User: Which surface does this nanobody cover on its target, small ribosomal subunit protein uS17c from Ochrophyta?

Target: MAKKQRIGVVVSDKAEKTVTVAIKIRYQHPKYLKTLTKIKKYLVHDENSSSKIGDIILIEETAPISKRKYWKIKEIISIYQELK

Starting nanobody: QVQLVESGGGSVQAGGSLRLSCAASGYTPGIQEMGWFRQAPGKEREGVAALTVLDGTPYYADSVKGRFTVSLDNAKNTVYLQMNSLKPEDTALYYCAAEDLVLDSDYEAHLIDYWGQGTQVTVSA

Here is the predicted structure of the unmutated complex.
Amino acid sequence: MAKKQRIGVVVSDKAEKTVTVAIKIRYQHPKYLKTLTKIKKYLVHDENSSSKIGDIILIEETAPISKRKYWKIKEIISIYQELK
Amino acid sequence: QVQLVESGGGSVQAGGSLRLSCAASGYTPGIQEMGWFRQAPGKEREGVAALTVLDGTPYYADSVKGRFTVSLDNAKNTVYLQMNSLKPEDTALYYCAAEDLVLDSDYEAHLIDYWGQGTQVTVSA
Repeated sequence: MAKKQRIGVVVSDKAEKTVTVAIKIRYQHPKYLKTLTKIKKYLVHDENSSSKIGDIILIEETAPISKRKYWKIKEIISIYQELK
Repeated sequence: QVQLVESGGGSVQAGGSLRLSCAASGYTPGIQEMGWFRQAPGKEREGVAALTVLDGTPYYADSVKGRFTVSLDNAKNTVYLQMNSLKPEDTALYYCAAEDLVLDSDYEAHLIDYWGQGTQVTVSA
């Protein structure tokens, strides 16, 4: 059974072993295909402080590491690249 | 730059089947969703089917549920739309679309859409 995973972009890397990651979230059932979507930011555990702002990362849901931290880095998909 | 190229459109009689393909080129590691929209003459463009790229979860408009199947071949970066039990009401220009999550120069995250040029599907009675 796989834990919930998301692809997001790192928007802040100022805290030790923690990055802030922006993720697209669907709030409503998608059967209408005009679903409510928003970008939400989550605190993500980065044990090795390996990710930087702009990186595209795969994150995985985990048991709470702290009061507000339920996600960890599973893989860095792409280091920061200029999107022009 | 991401480019989407549709193929597989054509003419078919009601009750028939068609399979659309959409090949994506260009590397876009932040892509969240891919899918299909359609526009009939004089009507607004509407969503038909889509899937979440990471886990393949599909979504369908009520008008096509049970008849159309969306799927993704990650190895080929190609999304498909299998259209069965076609009706004249399905006649439209079908567009492939992809949704990308990007970071702007102010470090704010945004969703950006890419669109193909469309492929015509015509279903005769």

Model: Mostly β-strands, where the target's hydrophobic Val9, Ile39 and Ile56 are accompanied by basic Arg6, Lys24 and Arg26. All structures and effects on binding here are computed, not measured. Numbering is sequential along each chain, without an antibody scheme.

User: Evaluate G30L/L54W: better, worse or equivalent? The binder's Gly30, in CDR1, grazes target Ile56, while Leu54, in CDR2, rests on target Gln5, Arg6, Ile7 and Leu58.

Model: A worse binder is predicted, with no reliable placement. Either larger side chain might crowd the interface. The starting design remains the baseline.

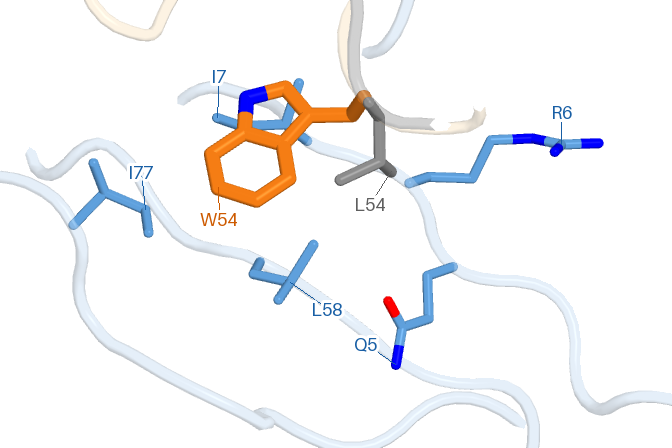
L54W, with the old side chain gray, the new one orange, and target Gln5, Arg6, Ile7, Leu58 and Ile77 blue. These views use one predicted model apiece and draw its polar contacts as dashes; the text goes by what most predictions agree on, which may be fewer bonds.

User: Does S105P give the target a stronger partner? Ser105, in CDR3, makes no lasting contact.

Model: No, a roughly equivalent one is predicted. Proline also stays clear of the target, and the baseline is unchanged.

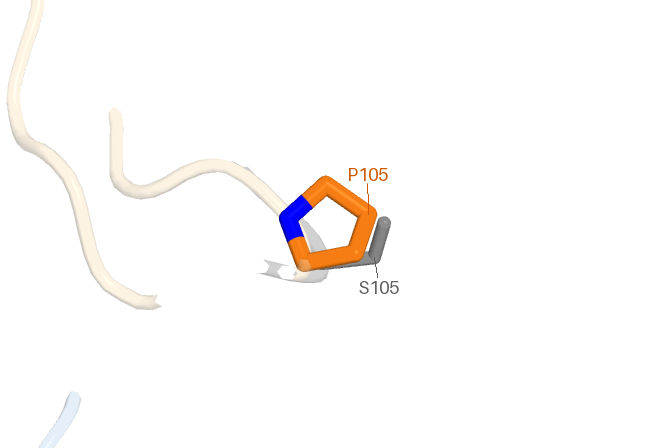
S105P, with no target residue near enough to draw.

User: Suppose L103W/D113W enters CDR3. What happens? Leu103 touches target Val9 and Val11; Asp113 has no steady partner.

Model: Predicted binding improves, and this mutant becomes the baseline. Trp103 keeps target Val9 and trades Val11 for Ile53, Gly54 and Tyr80, while Trp113 stays unengaged. Binder Glu33 settles against target Arg26, and binder Ala109 leaves target Ile39. The broad ring at 103 plausibly covers more hydrophobic surface, though neither replacement is tested alone.

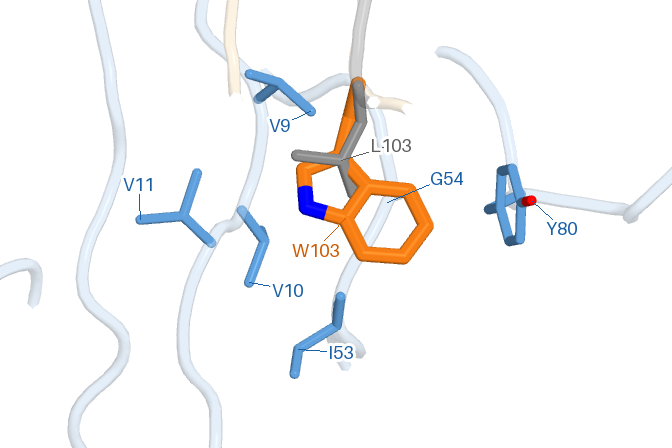
L103W with target Val9, Val11, Ile53, Gly54 and Tyr80.

User: Evaluate L111M. This CDR3 leucine lies against target Lys24 and Ile39.

Model: It is predicted to bind worse. Methionine touches the same residues, so the contacts don't explain the loss; its flexibility may be a cost.

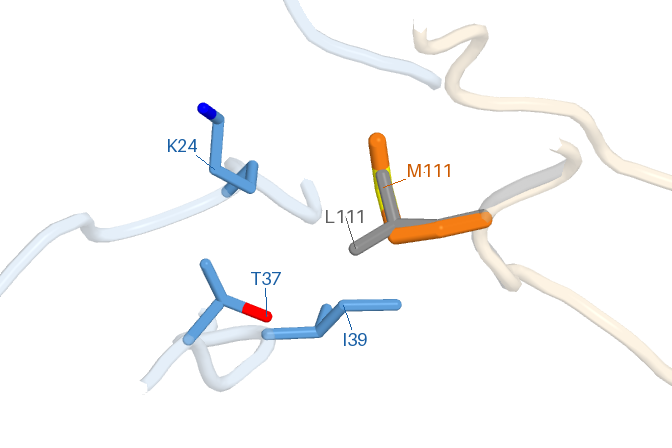
L111M with target Lys24, Thr37 and Ile39.

User: Does T52D make a stronger partner? Thr52, in CDR2, has no stable target contact.

Model: Yes, a stronger one is predicted, and it becomes the baseline. Asp52 forms a salt bridge with target Arg6, so charge pairing is the likely reason. Elsewhere, binder Tyr27 gains a hydrogen bond to target Ser78, while binder Glu99 loses its packing against target Lys24 but keeps the salt bridge.

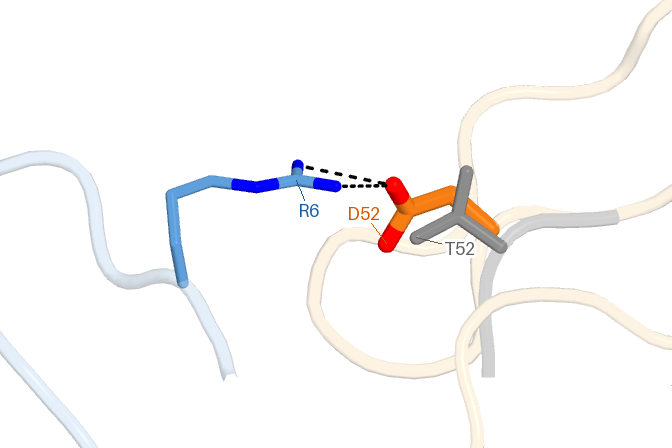
T52D with target Arg6.

User: Suppose P29A/D52T is introduced. Pro29, in CDR1, sits against target Ile56 and Ser78, and binder Asp52 pairs with target Arg6.

Model: Binding is expected to weaken. Ala29 touches target Ile56 and Ile77, but the salt bridge from 52 and the hydrogen bond from binder Tyr27 disappear, despite some added CDR3 packing. Undoing the previous gain could explain this, leaving alanine's own effect uncertain.

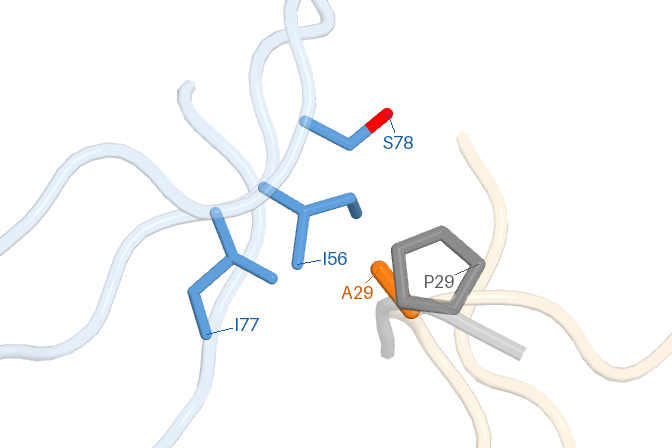
P29A with target Ile56, Ile77 and Ser78.

User: Evaluate P29T, replacing that same proline beside target Ile56 and Ser78.

Model: A far worse binder is predicted, with no dependable bound arrangement. Proline's ring may both fit this patch and brace CDR1 in a way threonine cannot.

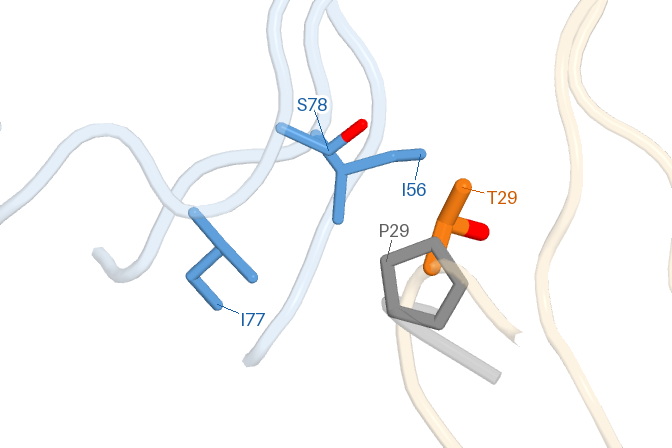
P29T laid onto the baseline's pose, with target Ile56, Ile77 and Ser78.

User: Does Y59K give a stronger partner? Tyr59, in CDR2, leans on target Arg26.

Model: No, a far weaker one is predicted. Lys59 puts a positive charge beside that arginine, probably replacing favorable aromatic packing with repulsion. Binder Glu33 also loses packing against target Lys24 and Arg26, and binder Tyr27 loses its hydrogen bond.

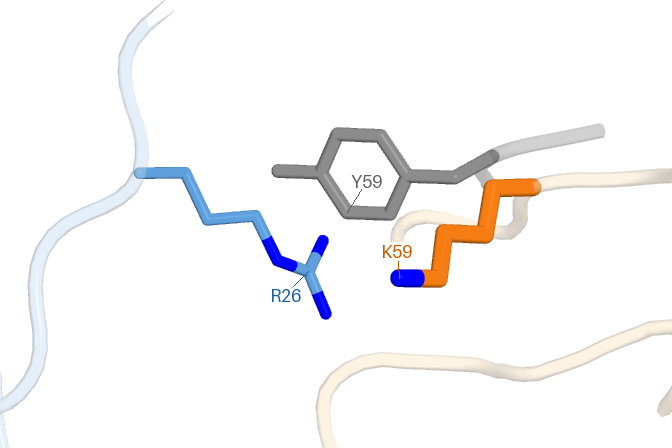
Y59K with target Arg26.

User: What happens with L101S/L111F in CDR3? Leu101 covers target Gly8 and Val9, and Leu111 meets target Lys24.

Model: Predicted binding falls sharply, and the mutant's position is uncertain. Serine presumably gives up hydrophobic contact and phenylalanine may fit poorly, but their effects can't be separated.

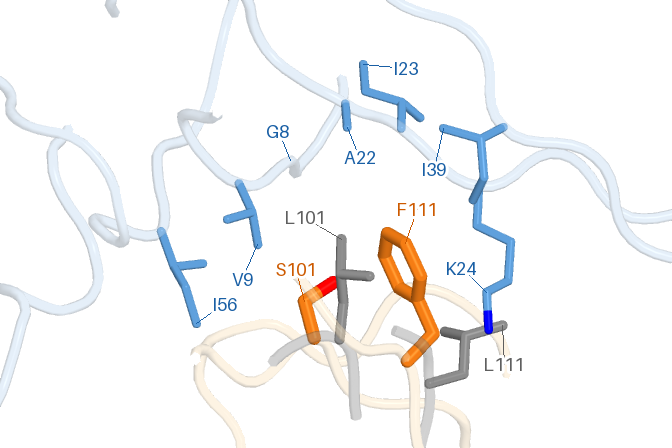
L101S/L111F with target residues including Gly8, Val9, Lys24 and Ile39.

User: Evaluate E99R. Glu99, in CDR3, forms a salt bridge with target Lys24.

Model: It is modelled as a far worse binder, and no trustworthy complex emerges. Reversing the charge likely turns attraction to that lysine into repulsion.

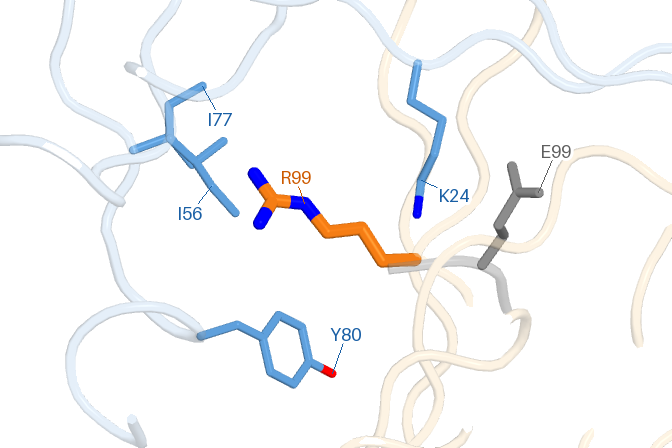
E99R with target Lys24, Ile56, Ile77 and Tyr80.

User: Is P29V a stronger partner than the baseline, whose proline contacts target Ile56 and Ser78?

Model: No, it is predicted to be far weaker, without a reliable docking. Valine and threonine both branch close to the backbone, whereas the alanine mutant retains a pose. That suggests shape matters more here than hydrophobicity alone.

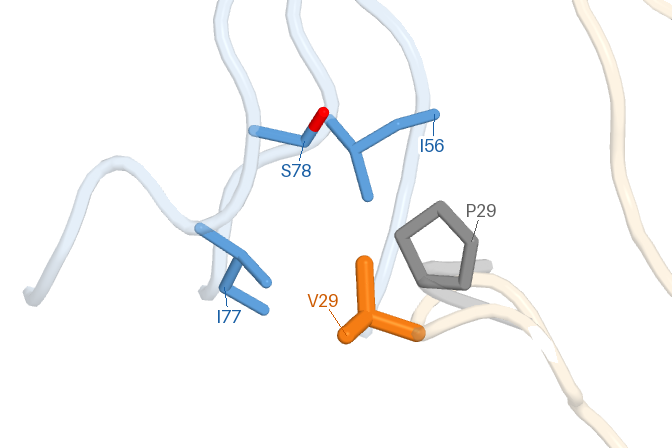
P29V with target Ile56, Ile77 and Ser78.

User: Suppose the binder takes Y27S/D52K. Tyr27, in CDR1, hydrogen-bonds to target Ser78, and Asp52 bridges to target Arg6.

Model: Computed binding weakens. Ser27 has no steady contact and Lys52 sits near the like-charged Arg6, although binder Leu101 gains target Ile23 and Ile39. Both the lost bonds and repulsion could contribute.

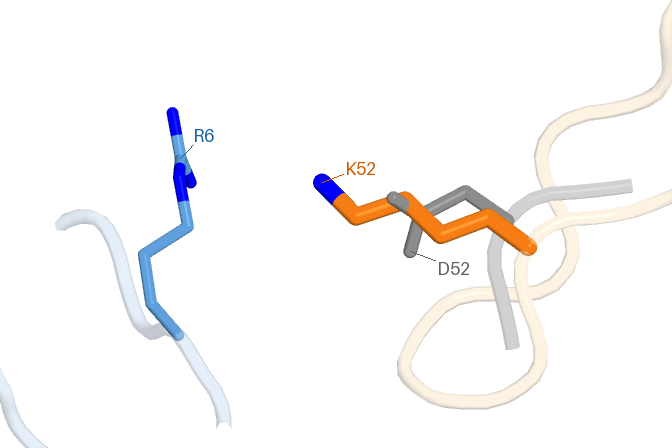
D52K with target Arg6.

User: Evaluate G30I. In the baseline, Gly30 just brushes target Ile7 and Ile56.

Model: The prediction is a far worse binder that can't be placed with confidence. Together with the earlier mutant carrying leucine here, this suggests either little room or a backbone shape that needs glycine.

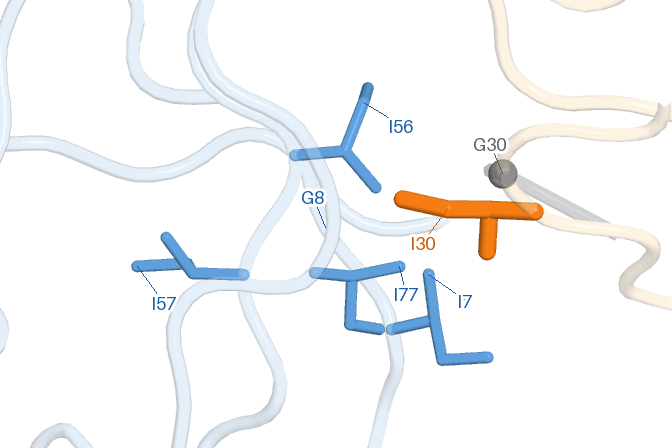
G30I laid onto the baseline's pose, with target residues including Ile7, Gly8 and Ile56.

User: Does I31P make a stronger partner? Ile31, in CDR1, only skims target Ile7.

Model: No, a much weaker one is expected, with no convincing pose. So light a contact hardly explains that; proline may distort the loop beside binder Gln32, which hydrogen-bonds to the backbone of target Ile7.

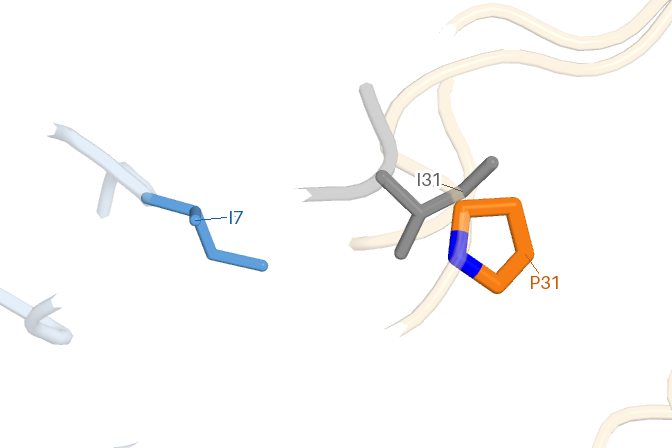
I31P laid onto the baseline's pose, with target Ile7.

User: Suppose D55G goes into CDR2, where Asp55 lightly touches target Arg6. What happens?

Model: Predicted binding weakens. Gly55 makes no lasting contact, and binder Glu33 loses packing against target Lys24 and Arg26, though binder Leu101 gains target Ile39. Removing negative charge near Arg6 or loosening the loop may be responsible.

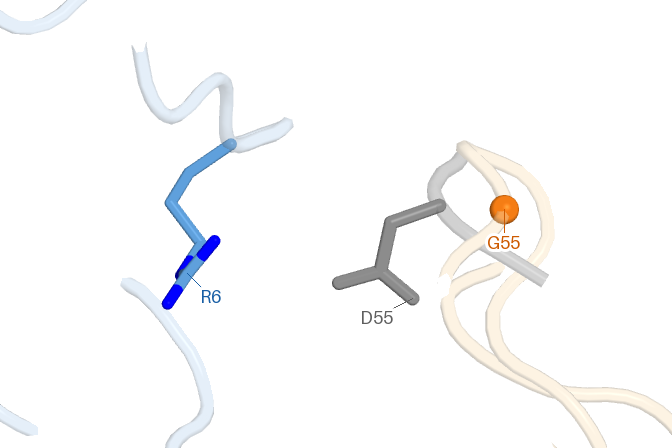
D55G with target Arg6.

User: Evaluate S105P on the present baseline, where Ser105 still has no steady target contact.

Model: A better binder is predicted, and it becomes the baseline. Pro105 only grazes target Tyr80, which explains little. Since this replacement is neutral in the starting design, it may help by steadying a CDR3 that now carries Trp103.

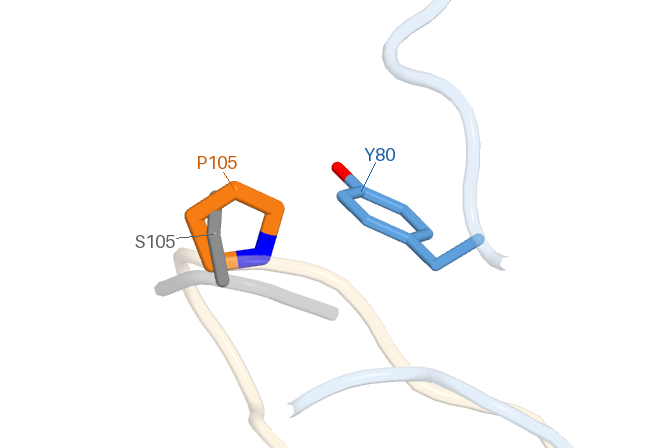
S105P with target Tyr80.

User: Which design is best overall?

Model: The one carrying T52D/L103W/S105P/D113W: QVQLVESGGGSVQAGGSLRLSCAASGYTPGIQEMGWFRQAPGKEREGVAALDVLDGTPYYADSVKGRFTVSLDNAKNTVYLQMNSLKPEDTALYYCAAEDLVWDPDYEAHLIWYWGQGTQVTVSA

It is predicted to bind far better than the start, with moderate confidence in the interface. In this model the salt bridge to target Arg6 comes from binder Asp55 rather than Asp52.

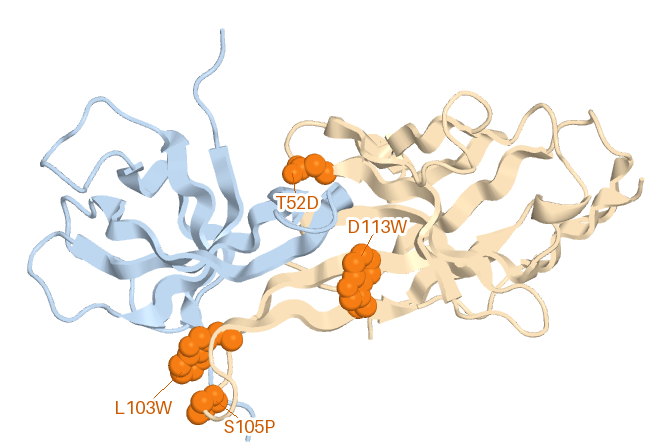
The final complex, target pale blue and binder pale orange, with side chains that differ from the start as orange spheres.

User: What does this target want from a binder?

Model: The predictions favor acidic side chains facing its basic ones: binder Glu33 and Glu99 at target Lys24, Glu33 also at Arg26, and binder Asp52 and Asp55 near target Arg6. They favor hydrophobic packing from binder Leu54, Leu101 and Leu111, with aromatic Tyr59 against target Arg26. Binder Trp103, introduced alongside Trp113, spans the patch around target Val9 and Ile53, and Pro105 helps in the improved design.

In CDR1, they favor keeping Pro29, Gly30 and Ile31, along with the hydrogen bonds of Tyr27 and Gln32. They disfavor positive charge near the target's basic residues, branched side chains at binder positions 29 and 30, proline at 31, glycine at 55 and methionine at 111.